Antibody Fv substitutions against a Mycoplasmatota chorismate mutase domain-containing protein

The target is a chorismate mutase domain-containing protein from Mycoplasmatota: MQEIAQLRQSIDEIDKELQRLFIARMETVRSIADVKIAHDLSVYDRERELQVIAANLSRIAGSPYADYYKTFLETVMLLSKEYQKSIVRSAL

The starting Fv, numbered sequentially along each chain, is: VH: EVQLQQSGAELVRPGASVKLSCKASGYTFTDYYMHWVKQTPVHGLEWIGAIDPYDGDPVYNQKFKGKATLTADISSTTAYMELRSLTSEDSAVYFCISIIFSEGKAYWGQGTTLTVSS VL: DIVMTQSPSSLAVSAGEKVTLSCKSSQSLYLSGSKYNLLAWYQQKPGLSPTLLIYWASTRASGVPDRFTGSGSGTDFTLTITSVQAEDLAVYYCKQSLNSPTFGGGTKLEIK

A model of the two together, with the target as the first chain:
């Protein structure tokens, strides 16, 4: 019981860092959207998306968590595209 | 060489609808928004709306909501604008535009003259 | 809507003269995430489609002669033509692309 509580506190600390990093990432995405507005670019860039996925998975090659992380990354990138789309549409 | 080729002049009666086309070539159609602009002597240049050809999502100037419908066909790299319930106020030259700042260029179609007359 | 006001509405000058065209917006056109002012200048010669001269307030479009210079920031923008040529007979429009693009009313330039 005490060991599980300590591990849950460790998860809580990790979740705080994940939250901080997610917010920082979304703030950068806001800036990317502004650049896309200035360039009149579509939000969508499939080649870049595939490159980002490949690069991130190569950094953790051999990890038993690689497939789980791929799904996580794909979700984060989906949210990024949705946020960018909302920003770009509002500027039109 | 980038080119936007618009459909030819239209003479139509009030109350009808018309669908104007803009064929794009020489660049990646889905990378850039396609814009439509109306030009009249009285109002000058007015932005109608834009469409992202990648997902077919249009955004309209509030003034033209209900008047204009924007679509895009990726396979033919062609954008369309349908104007409905035409009146004499819809008589204008209409342009399609693609802005490609990586080339330092904005490409305008040659314009389509629409005349609405009884 | 961001209102774009151009002045003068028309002018006539002799070839070789310097002209300055004004464009003022009802709101700042600066987009901080991009670090650009989203203001463009277009030239429309009689009977032709507009062509891009300047974008991001001061960046000259490809193939545009050096005599065309864009300047300004925020709400006040200027197009300067340092030695007007006969071929510069046109209407000049400014356009903002920060929010629901709008055009100025244009400045008609005639060569005496």
């Amino acid at each position: 019981m005490q060991e599980i509580a300590q591990l849950r506190q460790s998860i809580d600390e990790i979740d705080k860092e994940l939250q901080r990093l997610f917010i920082a990432r979304m703030e950068t995405v806001r800036s990317i959207a502004d650049v896309k507005i200035a360039h009149d670019l579509s939000v969508y860039d499939r080649e870049r998306e595939l490159q980002v996925i490949a690069a991130n998975l190569s950094r953790i090659a051999g990890s038993p968590y690689a497939d789980y992380y791929k799904t996580f990354l794909e979700t984060v990138m989906l949210l990024s595209k949705e946020y960018q789309k909302s920003i770009v549409r509002s500027a039109l | 060489e980038v080119q936007l080729q618009q459909s030819g002049a239209e003479l139509v009666r009030p109350g009808a609808s018309v669908k104007l086309s803009c064929k794009a070539s020489g660049y990646t159609f889905t990378d850039y928004y396609m814009h439509w602009v109306k030009q009249t002597p009285v109002h000058g240049l007015e932005w109608i709306g834009a469409i992202d050809p990648y997902d077919g999502d249009p955004v309209y100037n509030q003034k033209f909501k209900g008047k204009a419908t924007l679509t895009a066909d990726i396979s033919s790299t062609t954008a369309y604008m349908e104007l409905r319930s035409l009146t004499s106020e819809d008589s204008a030259v209409y342009f399609c535009i693609s802005i490609i700042f990586s080339e330092g260029k904005a490409y305008w179609g040659q314009g389509t003259t629409l005349t609405v007359s009884s | 809507d961001i209102v774009m006001t151009q002045s003068p509405s028309s002018l006539a000058v002799s070839a070789g003269e310097k002209v300055t065209l004004s464009c003022k917006s009802s709101q700042s056109l600066y987009l901080s995430g991009s670090k650009y002012n989203l203001l463009a200048w277009y030239q429309q010669k009689p009977g032709l489609s507009p062509t891009l001269l300047i974008y991001w307030a001061s960046t000259r479009a490809s193939g545009v002669p050096d005599r065309f210079t864009g300047s300004g920031s925020g709400t006040d923008f200027t197009l300067t033509i340092t030695s007007v040529q006969a071929e510069d007979l046109a209407v000049y429009y400014c356009k903002q692309s920060l929010n629901s693009p709008t055009f100025g009313g244009g400045t008609k330039l005639e060569i005496k």

All structures and binding effects here are model predictions, so experiments could show something different.

The first mutant combines heavy-chain Y33S and F101N, and is predicted to bind far worse than the starting design. Originally, Y33 in CDR-H1 lies against target D40, L41, V88 and L92, while F101 in CDR-H3 covers target A38 and H39. With both rings replaced by small polar groups, no reliable complex emerges. Lost packing is the likely cause, though either substitution could be responsible.

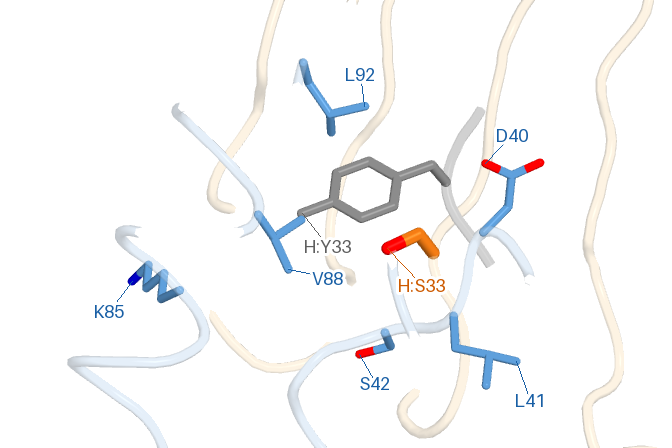
Heavy-chain Y33S near target D40, L41, V88 and L92, with the old side chain gray, the new one orange and target residues blue. Dashes in these pictures mark polar contacts in a single prediction; the text counts only contacts that most of the models share.

After heavy-chain D31E and Y33F with light-chain G33L and S100G, the modelled interface is less stable. Heavy-chain E31 keeps a backbone hydrogen bond to target S42, and F33 keeps the tyrosine's packing partners. Light-chain L33 trades a backbone hydrogen bond to target D34 for packing, and G100 loses the hydrogen bond to target L92. Either loss might contribute.

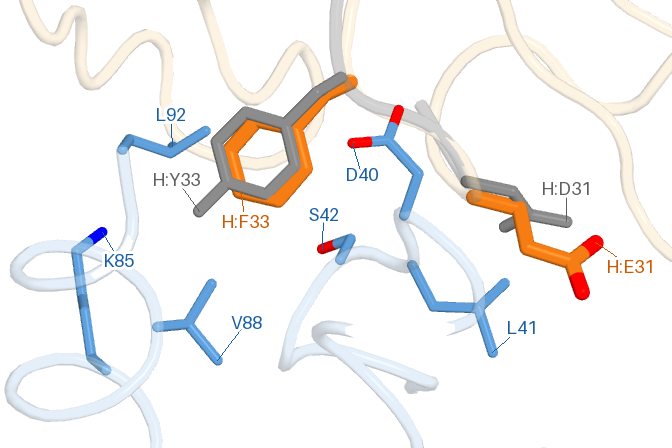
Heavy-chain Y33F and D31E with target D40, L41, S42, K85, V88 and L92.

Relative to the current lead, still the starting design, heavy-chain P58Y plus F101R is predicted to strongly disfavor complex formation. P58 in CDR-H2 normally hydrogen-bonds through its backbone to target R89, but this mutant has no dependable pose. Removing proline may reshape the loop, and arginine may suit the A38/H39 patch poorly.

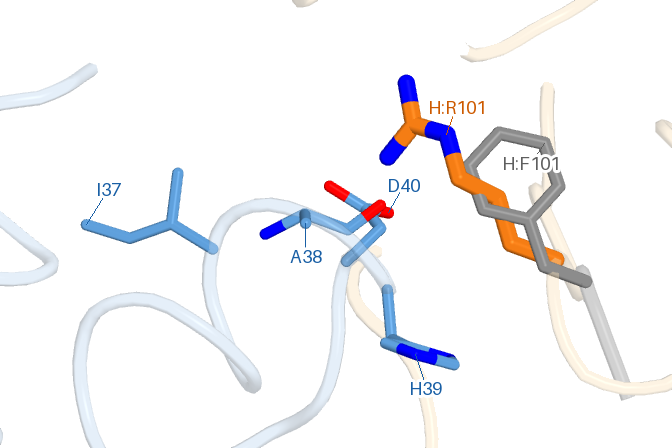
Heavy-chain F101R laid onto the earlier design's pose, beside target I37, A38, H39 and D40.

Carrying heavy-chain I99V and F101M with light-chain Y36T and S97T, the binder is expected to attach about as firmly as before. Heavy-chain V99 still rests on target D40, and M101 keeps H39 while losing A38. Both light-chain positions remain marginal to the interface. These conservative heavy-chain changes seem tolerated, but nothing is carried forward.

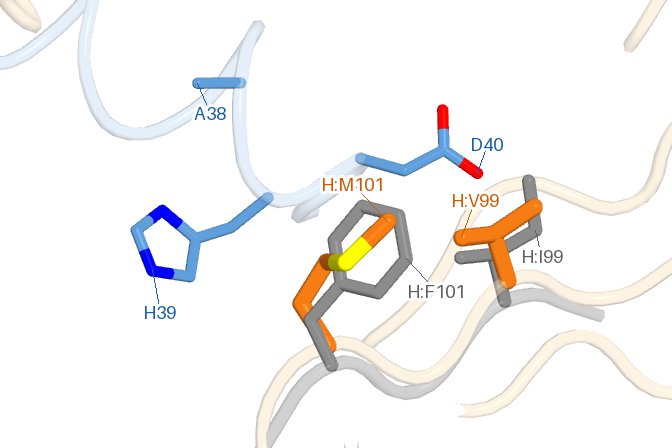
Heavy-chain F101M and I99V with target A38, H39 and D40.

For the mutant with heavy-chain Y33N, Y54F and D55W plus light-chain S34L, predicted binding is far worse. No credible pose remains. The substitutions remove the heavy-chain Y33 ring and the D55 carboxylate, which hydrogen-bonds to target Y44 and pairs with K85. They also alter side chains lying against target Y44 and D34, so the cause cannot be narrowed down.

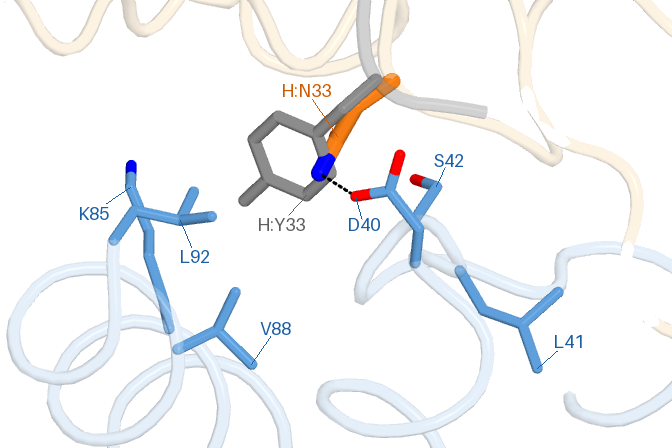
Heavy-chain Y33N with target D40, L41, S42, K85, V88 and L92.

With heavy-chain F101Y and light-chain S34A, the computed interface is more stable. Y101 now lies against target H39 and D40 instead of A38 and H39, while heavy-chain I99 loses its D40 contact. Light-chain A34 in CDR-L1 keeps target D34 and adds V35. Tyrosine plausibly suits its site by keeping a ring while offering a polar edge. The pair becomes the current lead.

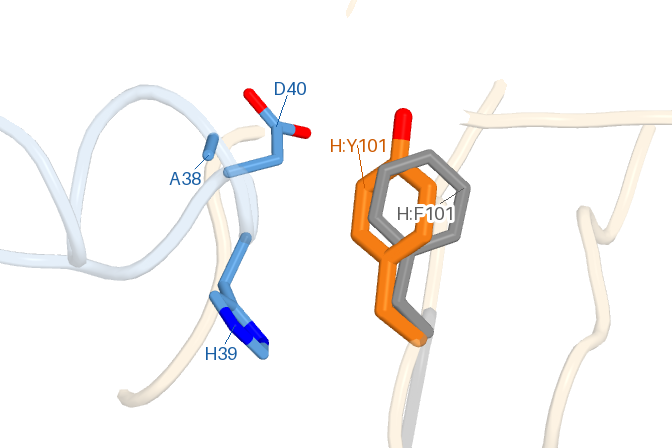
Heavy-chain F101Y with target A38, H39 and D40.

Against that lead, heavy-chain Y33E with light-chain A34P is predicted to make complex formation much less favorable. The model cannot settle on a pose. Glutamate would put negative charge near target D40 and the hydrophobic L41, V88 and L92, where tyrosine packed. Proline could also distort CDR-L1 beside target D34 and V35.

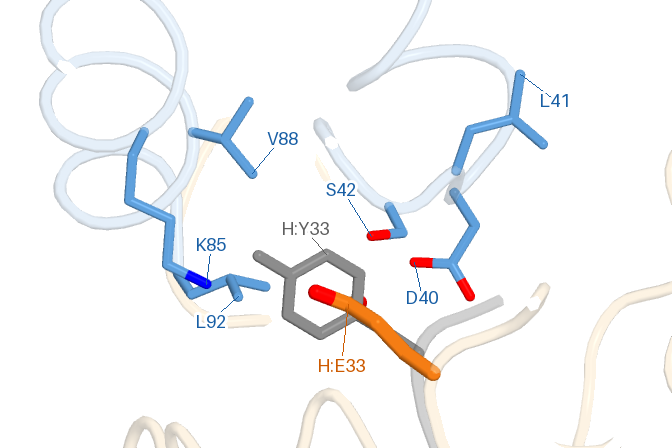
Heavy-chain Y33E laid onto the earlier design's pose, near target D40, L41, V88 and L92.

Carrying heavy-chain D31A and light-chain Y36K, N99K and S100G, the binder should attach more firmly, according to the model. Heavy-chain A31 retains the backbone bond to target S42, and I99 regains D40 as Y101 loosens from H39 and D40. Light-chain K36 has no persistent contact, K99 only grazes target A91, and G100 keeps its backbone bond to A91 but loses L92. These contacts do not explain the gain. S100G also appeared in an earlier, poorer mutant, so its own effect is unclear. All four enter the current lead.

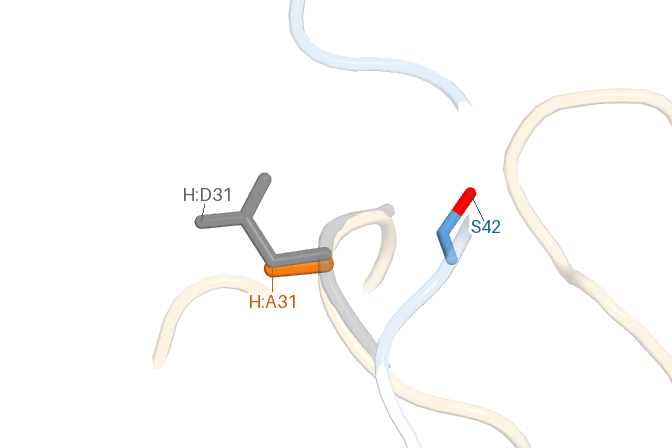
Heavy-chain D31A beside target S42.

For heavy-chain D55I and Y101E with light-chain G33S and A34N, the prediction is much weaker binding. No trustworthy complex forms. Isoleucine cannot reproduce the polar bonds from heavy-chain D55 to target Y44 and K85, and E101 brings an acid near target D40. The CDR-L1 changes may also disturb the contacts with target D34.

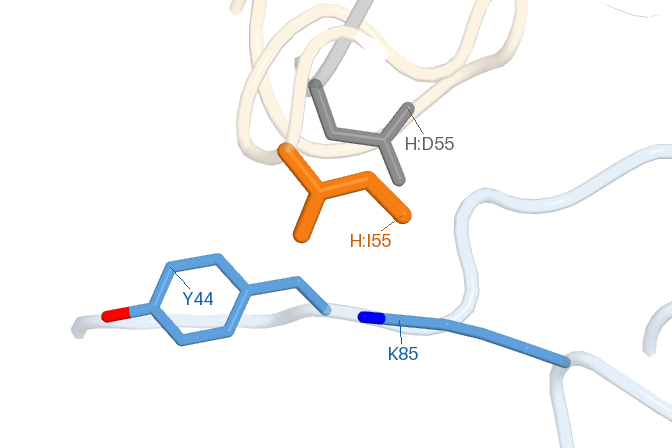
Heavy-chain D55I with target Y44 and K85.

The interface after light-chain K36V and K99W is predicted to be less stable. V36 only brushes target A38, while W99 in CDR-L3 settles against S90 and A91, where lysine had little contact. Heavy-chain Y101 also gains packing, although I99 loses target D40. Extra contact does not help here, and the structure gives no clear reason.

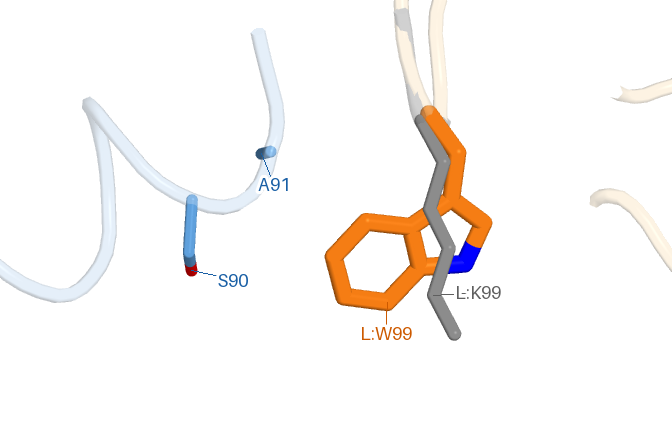
Light-chain K99W with target S90 and A91.

Relative to the current lead, light-chain A34S seems to leave predicted complex formation essentially unaffected. Serine touches target D34 and V35 just as alanine does, and alanine stays. This reversion suggests that heavy-chain F101Y supplied the earlier paired gain, although the background has since changed.

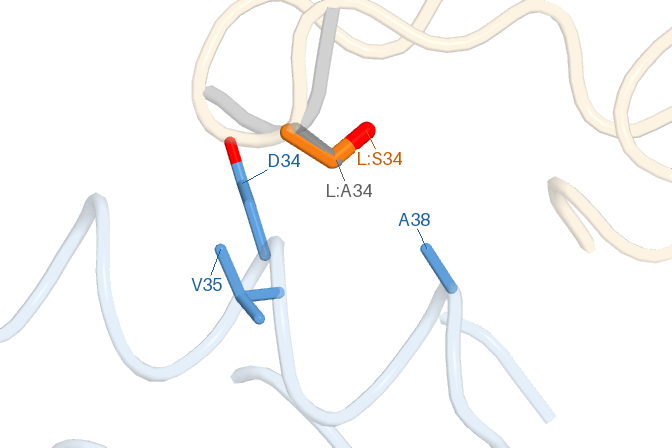
Light-chain A34S with target D34, V35 and A38.

Carrying heavy-chain T30A and light-chain L31A, the binder is expected to attach far less firmly. Heavy-chain position 30 barely reaches target S42 either way. Light-chain L31, however, packed against target D34 and I37, and alanine holds neither. Light-chain G33 and A34 also lose their D34 contacts, which suggests that the leucine anchors this loop.

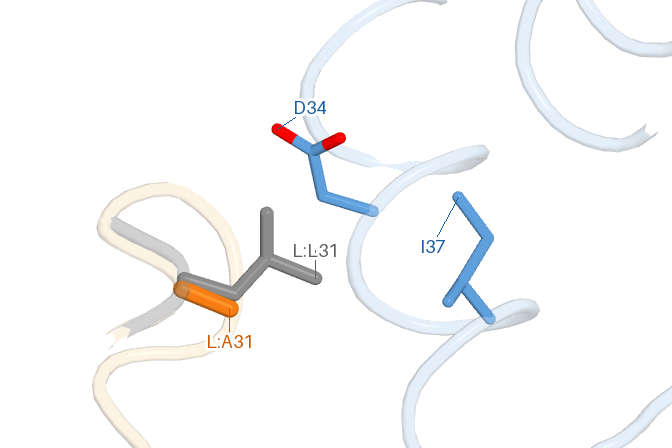
Light-chain L31A with target D34 and I37.

The heavy-chain D55Y and P58W mutant binds far worse in the model. Y55 still packs against target Y44 but loses the hydrogen bond to it and the salt bridge to K85. W58 gives up the backbone bond to target R89, and heavy-chain D52 also loses its K85 salt bridge. Aromatic bulk appears to be a poor replacement for this polar network.

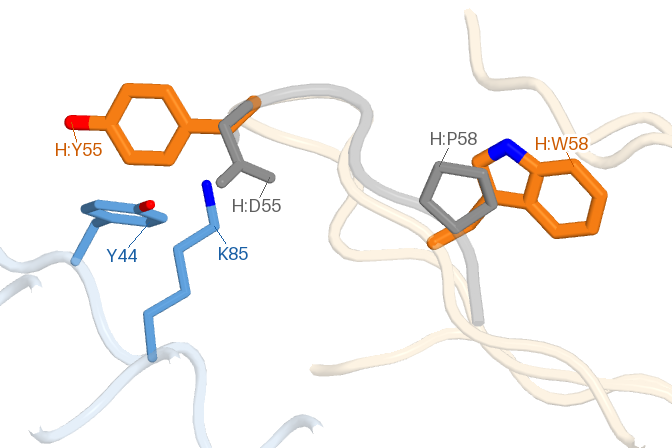
Heavy-chain D55Y and P58W with target Y44 and K85.

After heavy-chain A31V and I99L, the modelled interface is about as stable as before. V31 keeps the backbone bond to target S42, which needs no particular side chain, and L99 packs on target D40 as isoleucine did. The current lead stays.

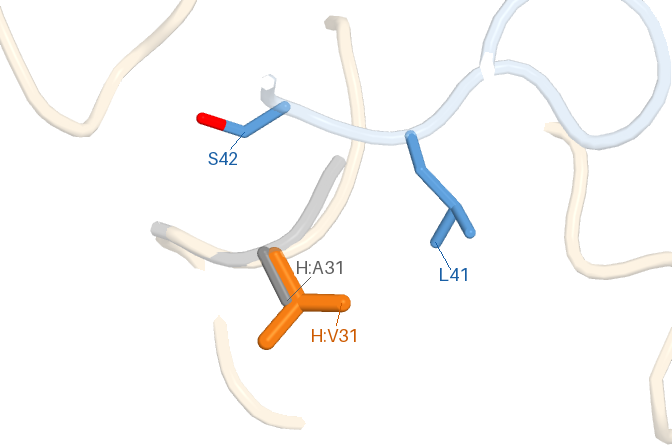
Heavy-chain A31V with target L41 and S42.

Compared with the current lead, heavy-chain D52N plus light-chain L98F is predicted to disfavor complex formation sharply. Light-chain position 98 only skims target A91 either way. Heavy-chain N52 loses the hydrogen bond to target S42 and the salt bridge to K85, and nearby D55 lets go of target Y44. Asparagine is close to aspartate in shape, so the missing charge is the likeliest explanation.

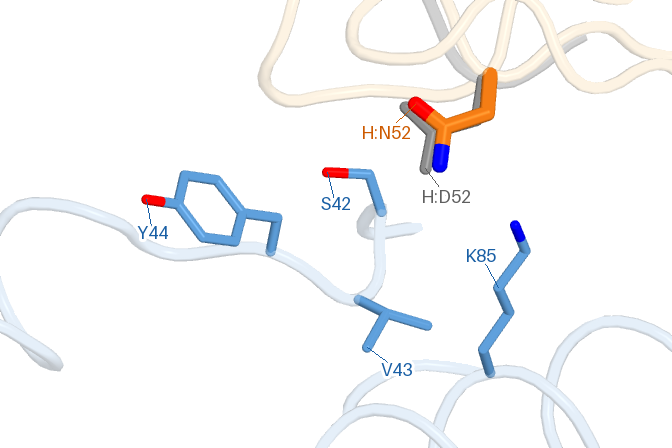
Heavy-chain D52N with target S42, V43, Y44 and K85.

Carrying heavy-chain Y54L and light-chain G33R, the binder has a much weaker predicted hold. L54 still contacts target Y44, though without a ring. R33 gains a salt bridge to target E27 and a hydrogen bond to S31, but sits near the positive R30 and loses glycine's backbone bond to D34. Charge repulsion, loop strain or the lost aromatic packing could outweigh the new bonds.

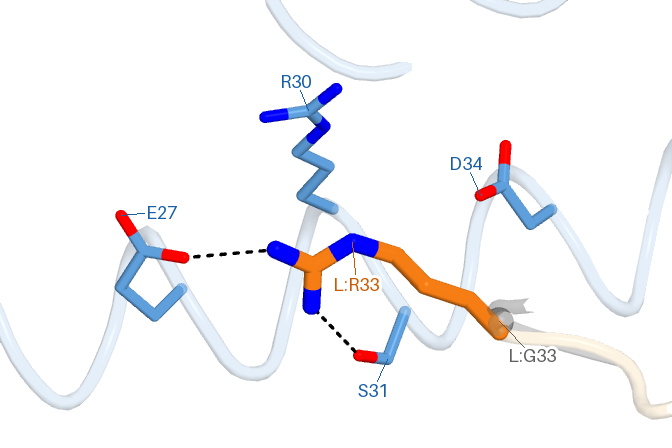
Light-chain G33R with target E27, R30, S31 and D34.

For heavy-chain I99N, predicted binding is better. Isoleucine only packed against target D40, whereas asparagine both packs and hydrogen-bonds to it, and heavy-chain Y101 regains target H39. Valine and leucine brought no gain in their mutants, so a hydrogen-bond donor seems to suit this carboxylate better than a hydrocarbon does. This single substitution is kept.

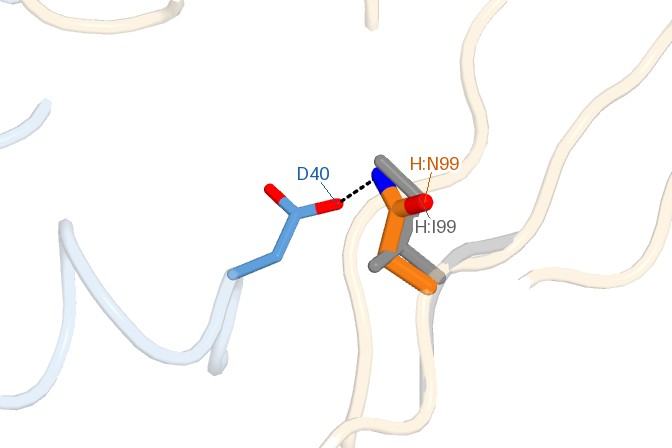
Heavy-chain I99N beside target D40.

That last mutant is the best design overall, predicted to bind far better than the start, with a confidently modelled interface. It carries heavy-chain D31A, I99N and F101Y and light-chain S34A, Y36K, N99K and S100G.

Its sequence is: VH: EVQLQQSGAELVRPGASVKLSCKASGYTFTAYYMHWVKQTPVHGLEWIGAIDPYDGDPVYNQKFKGKATLTADISSTTAYMELRSLTSEDSAVYFCISNIYSEGKAYWGQGTTLTVSS VL: DIVMTQSPSSLAVSAGEKVTLSCKSSQSLYLSGAKKNLLAWYQQKPGLSPTLLIYWASTRASGVPDRFTGSGSGTDFTLTITSVQAEDLAVYYCKQSLKGPTFGGGTKLEIK

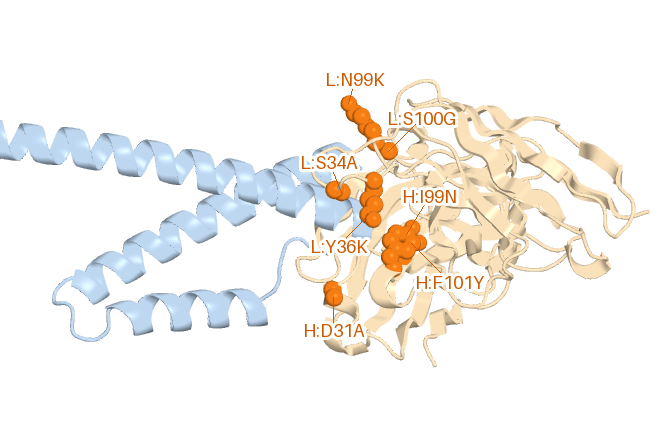
The final complex, with the target pale blue, the binder pale orange and side chains that differ from the start as orange spheres.

For this target, the predictions favor an aromatic ring at heavy-chain 33 against target D40, L41, V88 and L92, with tyrosine the safest choice. Target D40 is best met by hydrogen-bonding partners, here heavy-chain H35 and N99. Heavy-chain 101 suits tyrosine near target H39, with phenylalanine or methionine tolerated. The CDR-H2 acids D52, D55 and D57 complement target K85 and R89, alongside Y54 against target Y44 and P58 against R89. In the light chain, the favored arrangement is L31 against target D34 and I37, glycine at 33, and alanine or serine at 34. Heavy-chain 31 binds through its backbone and appears more permissive.

Most of the cautions come from combined substitutions, so they are less certain individually. The predictions argue against small polar or charged residues at heavy-chain 33 and 101, removing the charge at heavy-chain 52 or 55, bulky aromatics at heavy-chain 58, shortening light-chain L31, and enlarging light-chain G33.